The target was the hydrogenase nickel incorporation protein HypA from Actinomycetota.

Target sequence: MHEAHTASDLVRTAGVVALDEGAERVVSLTVRVGSLSHIDPESLRHQIEWHAKGTVVEGARVEVETGPPFSVDEPDRHASEVVLVSVDVGS

Starting minibinder sequence: RRIEVEQRIGPYGLYYEIEEDDKTKVQTFRVDIEDFDEDDVEEAMEILEEIKNMAKEYYEEKGYKYIEITLEYDDGYIKLTIIVDLEEEEQ

Computed backbone of the complex, before any changes:
Amino acid sequence: MHEAHTASDLVRTAGVVALDEGAERVVSLTVRVGSLSHIDPESLRHQIEWHAKGTVVEGARVEVETGPPFSVDEPDRHASEVVLVSVDVGS
Amino acid sequence: RRIEVEQRIGPYGLYYEIEEDDKTKVQTFRVDIEDFDEDDVEEAMEILEEIKNMAKEYYEEKGYKYIEITLEYDDGYIKLTIIVDLEEEEQ
């Protein structure tokens, strides 16, 4: 499932960011999904929460933003992407 | 503390160009697929097909009579090219 693989990668990446900063846990993460990514935000949130169990990301608040609608006359270059925007870390 | 990441999750980005003069508009969308597995290639194709369908609908609704659309699968990329003749409109 596309969301599950993406969620696993998001959790892994967020965990690496936290560990590189010397933090003990991730408090929250913000993700942006492109309008053409075919990813349902609520499905992604649930998959992130599931994959976060047992990691420094467990219990983190997940905020999912949607990118702008795709427009033929002003195409969004990130329309196909999922982006880890930010990670809030704590002790 | 908040860590700004802005990291794309997944194997690909969408590259695009738009060239236009008084007579012709050319839009090009490209996904580099050199290291993609079959599932990622299929997803890239689906996204480019979706863009193709949106562009066809967009230009037809604007009344353009000559719309050429080419989807090219070649040496490490998939490329969608849309050519619109700006001087010929549907009556």

All structures and binding effects described here were computational predictions, not experimental measurements.

## Variant 1: Y12F and E43A

The Y12F/E43A variant was predicted to bind neither better nor worse than the starting design, which remained the parent sequence. Loop residue F12 lay against target S80, as the tyrosine had, and added a backbone hydrogen bond to it. In the helix, A43 still touched target H2 but lost the glutamate's hydrogen bond. These small changes may have offset each other.

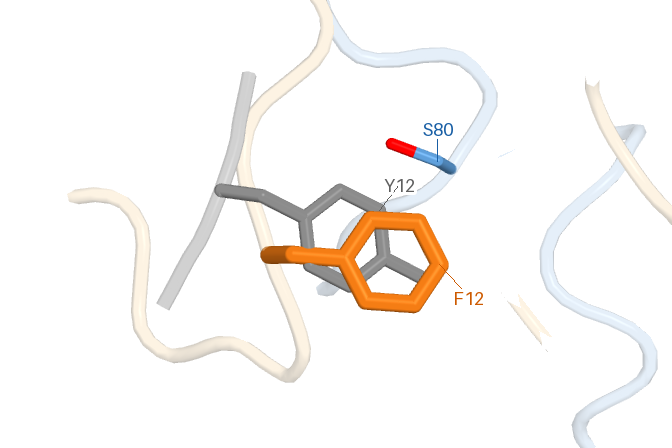
Y12F is shown beside target S80, with the old side chain in gray, the new one in orange and the target in blue. Here and below, any dashes link polar atoms that lie close in one sampled model; a bond that most other predictions lack is treated as absent in the text.

## Variant 2: Q7M and L14V

Predicted affinity after Q7M and L14V was essentially unchanged, and neither mutation was kept. Strand position 7 paired with target L84 through its backbone, which methionine could also do. Loop position 14 only grazed target R77 and S80 with either side chain.

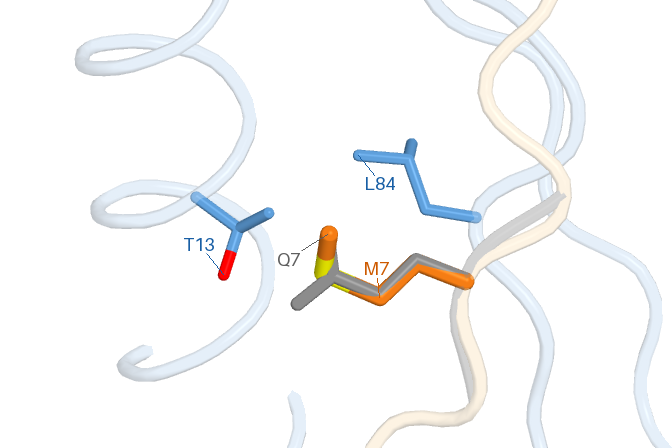
Q7M is shown with target T13 and L84.

## Variant 3: E4K and G13A

With E4K and G13A in place, modelled binding was about the same as for the parent sequence, which was retained. Strand position 4 hardly engaged target V85 and S86, probably explaining why it tolerated a charge reversal, and loop position 13 stayed at the fringe of target E81. New contacts from binder Y12 to target H2 and S80 brought no evident benefit.

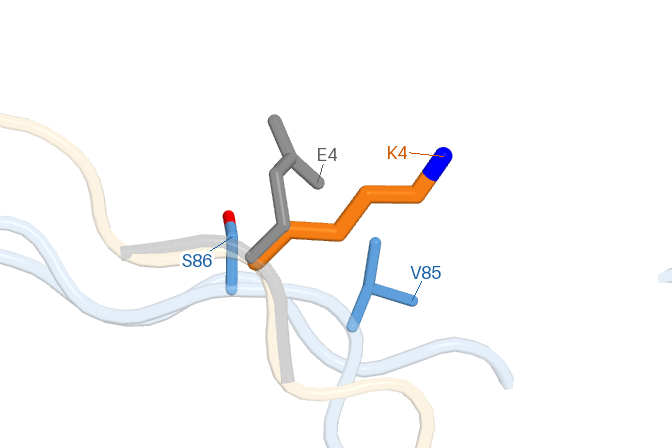
E4K is shown with target V85 and S86.

## Variant 4: I3L and A55I

Combining I3L and A55I led to a predicted loss of affinity, and both were discarded. Strand residue L3 kept the contacts with target V17, E21 and V89, while helix residue I55 still met target V72. Binder R1 lost its hydrogen bond to the backbone of target E21, but other contacts formed, so the cause was unclear.

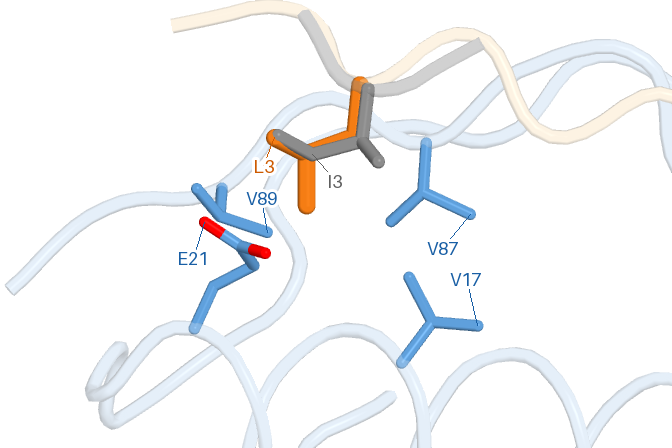
I3L is shown with target V17, E21, V87 and V89.

## Variant 5: E6V and Y59I

The E6V/Y59I variant looked like a worse binder in the predictions and was set aside. V6 preserved backbone pairing with target L84 and V85 but could not replace the glutamate's salt bridge to target R32. In the helix, I59 no longer held the contact that the larger tyrosine had made with target V72. Either loss could have been responsible.

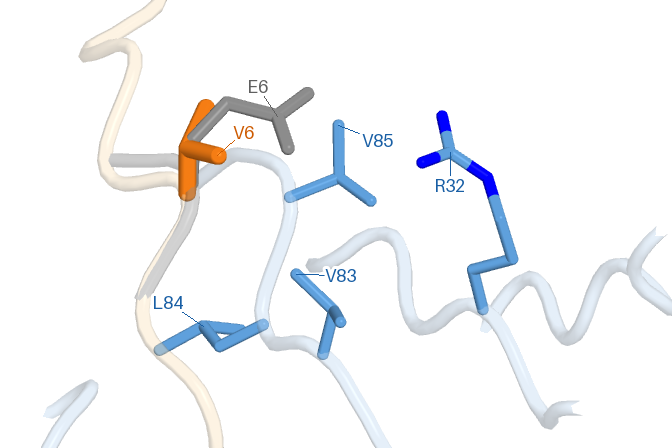
E6V is shown with target R32, V83, L84 and V85.

## Variant 6: R8I and M54Y

Computed affinity after R8I and M54Y was reduced, so the parent sequence stood. Strand residue I8 retained contact with target E81 and also reached H78. Helix residue M54 had spanned target L36 and F70, whereas Y54 met only F70, and binder E50 also lost contact with L36. Flexible methionine may have fitted this hydrophobic patch better than a rigid ring, although its effect was not isolated.

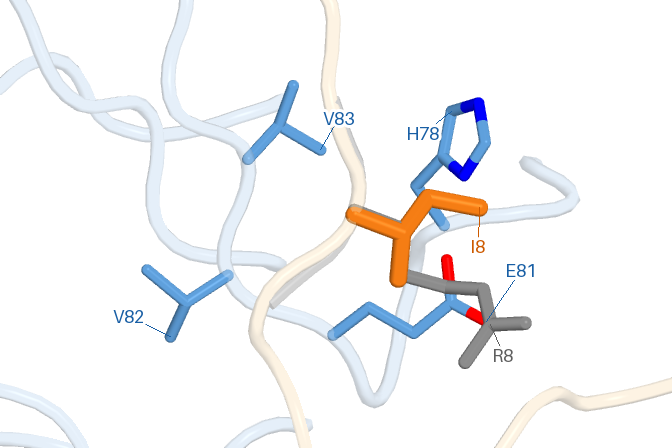
R8I is shown with target H78, E81, V82 and V83.

## Variant 7: Q7N and E50D

With Q7N and E50D, binding was predicted to be weaker, and neither was carried forward. Each mutation shortened a side chain by one methylene group. N7 kept its backbone pairing with target L84, while helix residue D50 kept the hydrogen bond to target H38 but no longer reached L36. New contacts between binder E46 and target H38 apparently did not compensate.

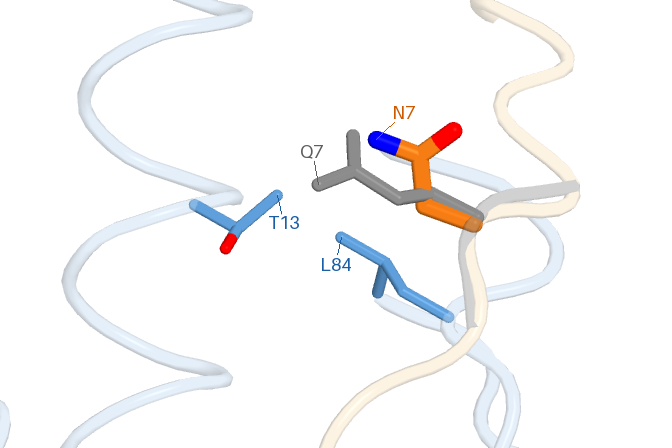
Q7N is shown with target T13 and L84.

## Variant 8: G10I and Y12R

The pair G10I and Y12R gave a predicted gain in affinity, and this variant became the parent sequence. Glycine at strand position 10 had made no stable contact, whereas isoleucine nestled against target T6, I39 and V82 and paired with the V82 backbone. Its branched, nonpolar side chain plausibly suited both the strand and this largely hydrophobic site.

In the loop, R12 kept the tyrosine's contact with target S80 and added hydrogen bonds to it. Nearby, binder L14 gained backbone pairing with target R77. Both mutations added interactions, so neither could be credited alone.

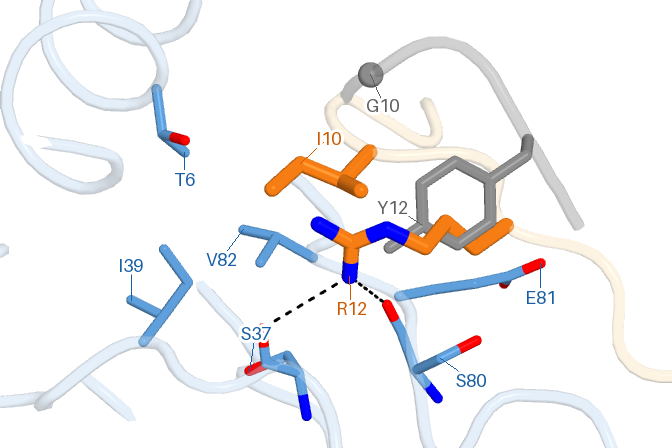
Y12R and G10I are shown with target T6, S37, I39, S80, E81 and V82.

## Variant 9: Q7N

The single Q7N variant was modelled as a worse binder than the new parent sequence and was rejected. Position 7 still paired with target L84, but binder I10 and R12 lost hydrogen bonds to the backbones of target V82 and S80, respectively. Asparagine generally favors strands less than glutamine or the previously tolerated methionine, and it may have loosened the adjoining segment.

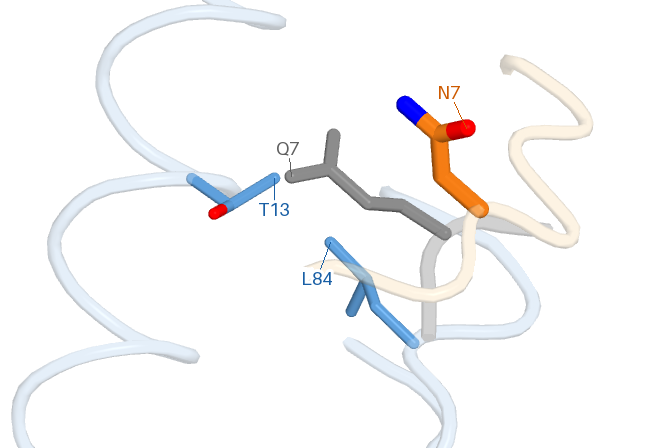
Q7N is shown beside target T13 and L84.

## Variant 10: P11R and G13E

Predicted affinity after P11R and G13E improved, and both loop mutations entered the parent sequence. Where glycine had made only glancing contact, E13 lay against target R77 and H78, formed a salt bridge with R77 and hydrogen-bonded through its backbone to E81. Binder R12 also gained hydrogen bonds to target S80 and E81.

R11, like the proline, scarcely touched target E81. The new charge pair was the more visible explanation, but replacing proline could also have allowed the loop to settle differently.

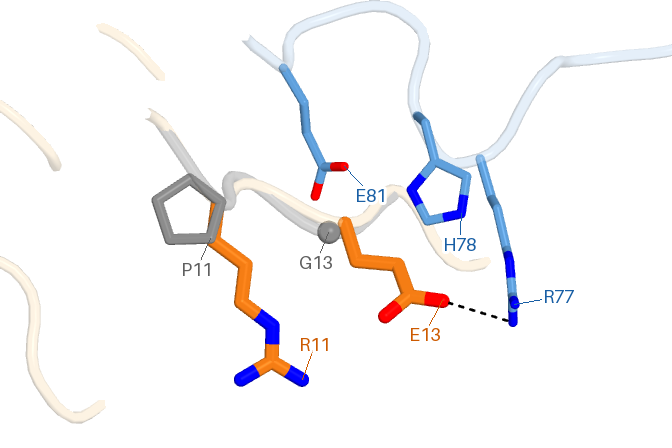
G13E and P11R are shown with target R77, H78 and E81.

## Variant 11: R8A

With R8A in place, computed binding was stronger, and the mutation was added to the parent sequence. Strand residue R8 had formed a salt bridge with target E81 and a hydrogen bond with H78, but it also sat near the positive charge of target R77. Alanine gave up these interactions and merely brushed target V82 and V83. Relief of charge repulsion may have outweighed the lost bonds, particularly as R77 was now the partner of binder E13.

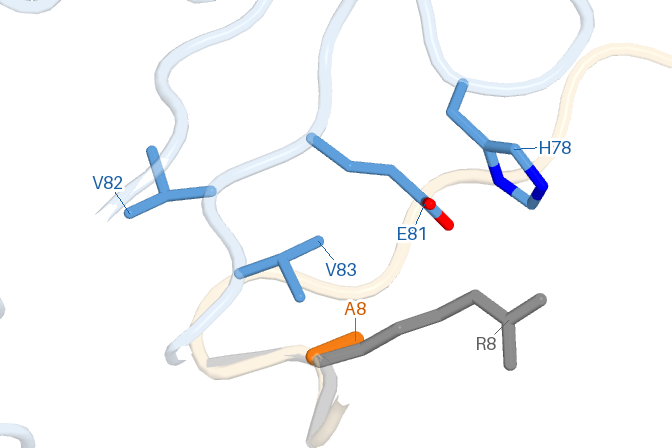
R8A is shown with target H78, E81, V82 and V83.

## Variant 12: A8L and R11E

Introducing A8L and R11E produced a predicted loss of affinity, and the parent sequence was kept. L8 gained contact with target E81, while binder I10 lost contact with target I39. E11 remained peripheral but placed a negative charge near target E81. Either added bulk at position 8 or the charge reversal might have been unfavorable.

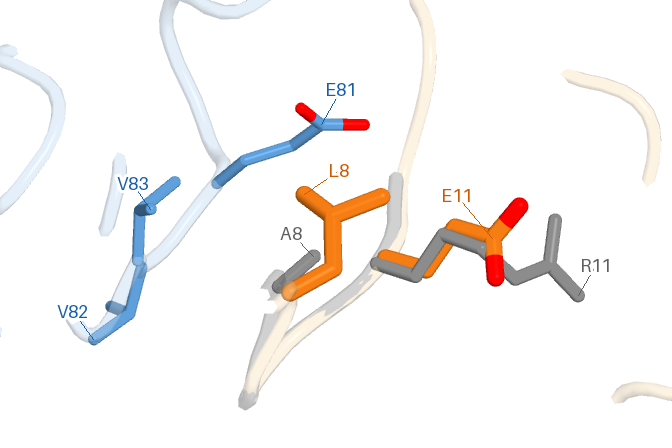
A8L and R11E are shown with target E81, V82 and V83.

## Variant 13: I51M and M54A

The I51M/M54A variant looked like a far worse binder in the predictions and was dropped. M51 preserved the helix's contacts with target L36 and F70, but A54 lost L36 and only skimmed F70. Binder L14 also lost contact with F70. Together with the variant carrying M54Y, this suggested that the patch needed close nonpolar coverage, although position 54 was never mutated alone.

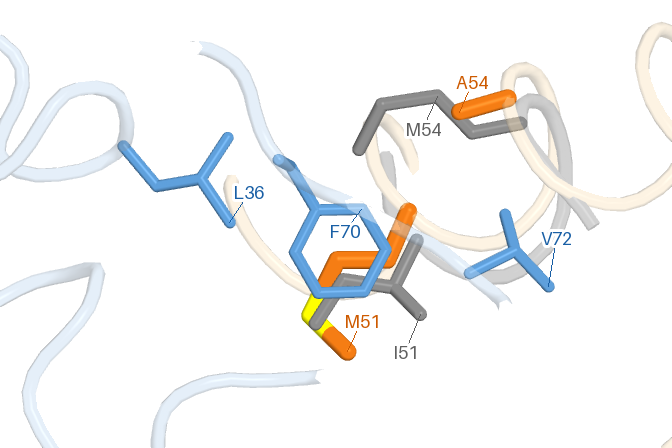
I51M and M54A are shown with target L36, F70 and V72.

## Variant 14: E6K and I10G

Modelled affinity after E6K and I10G fell sharply, and neither mutation was retained. K6 kept its backbone pairing but lost the salt bridge with target R32, whose charge it now shared. Returning position 10 to glycine removed the contacts with target T6, I39 and V82, including its backbone pairing. The strand had thus lost both an electrostatic and a hydrophobic anchor, which probably explained the size of the effect.

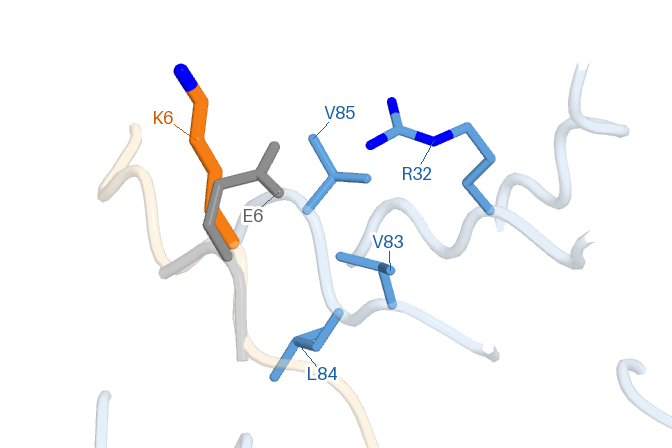
E6K is shown with target R32, V83, L84 and V85.

## Variant 15: R12L and E50I

With R12L and E50I, binding was expected to be much weaker, and the parent sequence again stood. Of the arginine's interactions with target S80 and E81, L12 retained only a backbone hydrogen bond to S80. I50 could not reproduce the glutamate's hydrogen bond to target H38, and binder I9 and I10 lost some of their packing. Nonpolar side chains seemed poorly matched to one or both of these polar sites.

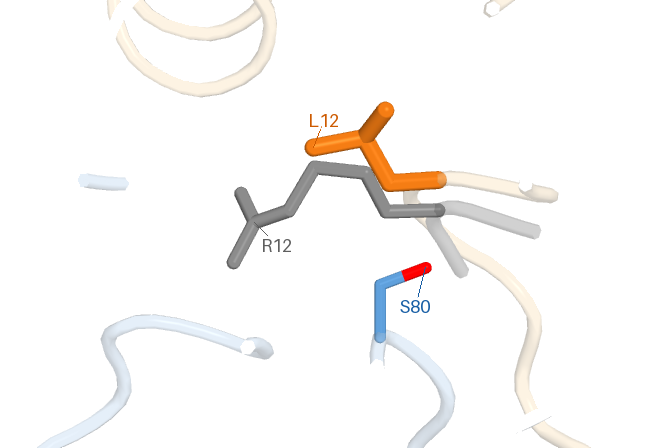
R12L is shown with target S80, with the old binder superimposed on the new pose.

## Variant 16: I3E and E13K

Pairing I3E with E13K caused a large predicted loss of affinity, and the variant was rejected. I3 had rested against target V17, E21 and V89 and paired with the V87 backbone. Glutamate lost all of these contacts and brought a like charge close to E21. In the loop, K13 lost the salt bridge to target R77 and the backbone hydrogen bond to E81. Charge mismatch at both sites probably contributed.

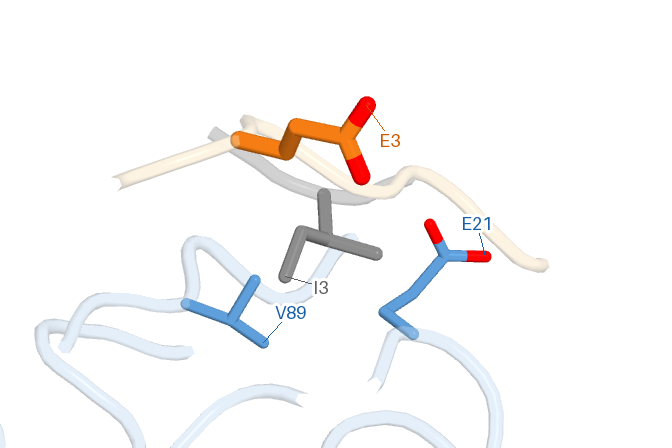
I3E is shown with target E21 and V89, with the old binder superimposed on the new pose.

## The resulting design and the preferences of HypA

The best design was variant 11, which carried R8A, G10I, P11R, Y12R and G13E. It was predicted to bind far better than the starting design, and its interface was modelled with confidence.

Final sequence: RRIEVEQAIIRRELYYEIEEDDKTKVQTFRVDIEDFDEDDVEEAMEILEEIKNMAKEYYEEKGYKYIEITLEYDDGYIKLTIIVDLEEEEQ

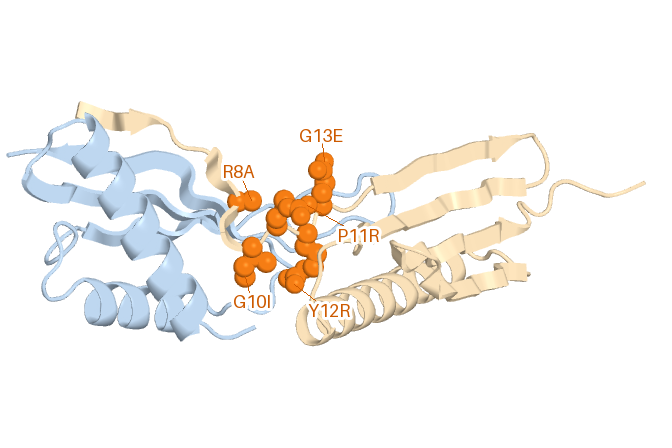
The final complex is shown with the target in pale blue, the binder in pale orange and the side chains that differ from the start as orange spheres.

The predictions favored a binder that paired its backbone along target V82 to V89 and supported that pairing with branched nonpolar side chains. Binder I3 and V5 lay against target V17, I9 against L10, T13 and L84, and I10 against T6, I39 and V82. On a second surface, binder I51 and M54 covered target L36 and F70, while A55, Y58 and Y59 surrounded target V72.

The favored polar residues were glutamates at binder positions 6, 13 and 50, facing target R32, R77 and H38, respectively, and an arginine at position 12 hydrogen-bonded to target S80. Single mutations supported alanine over arginine at binder position 8 and glutamine over asparagine at position 7. Paired mutations argued, less conclusively, against placing like charges near target E21, R32 or R77, removing the side chain of binder I10, replacing M54 with a tiny or aromatic residue, or making positions 12 and 50 nonpolar.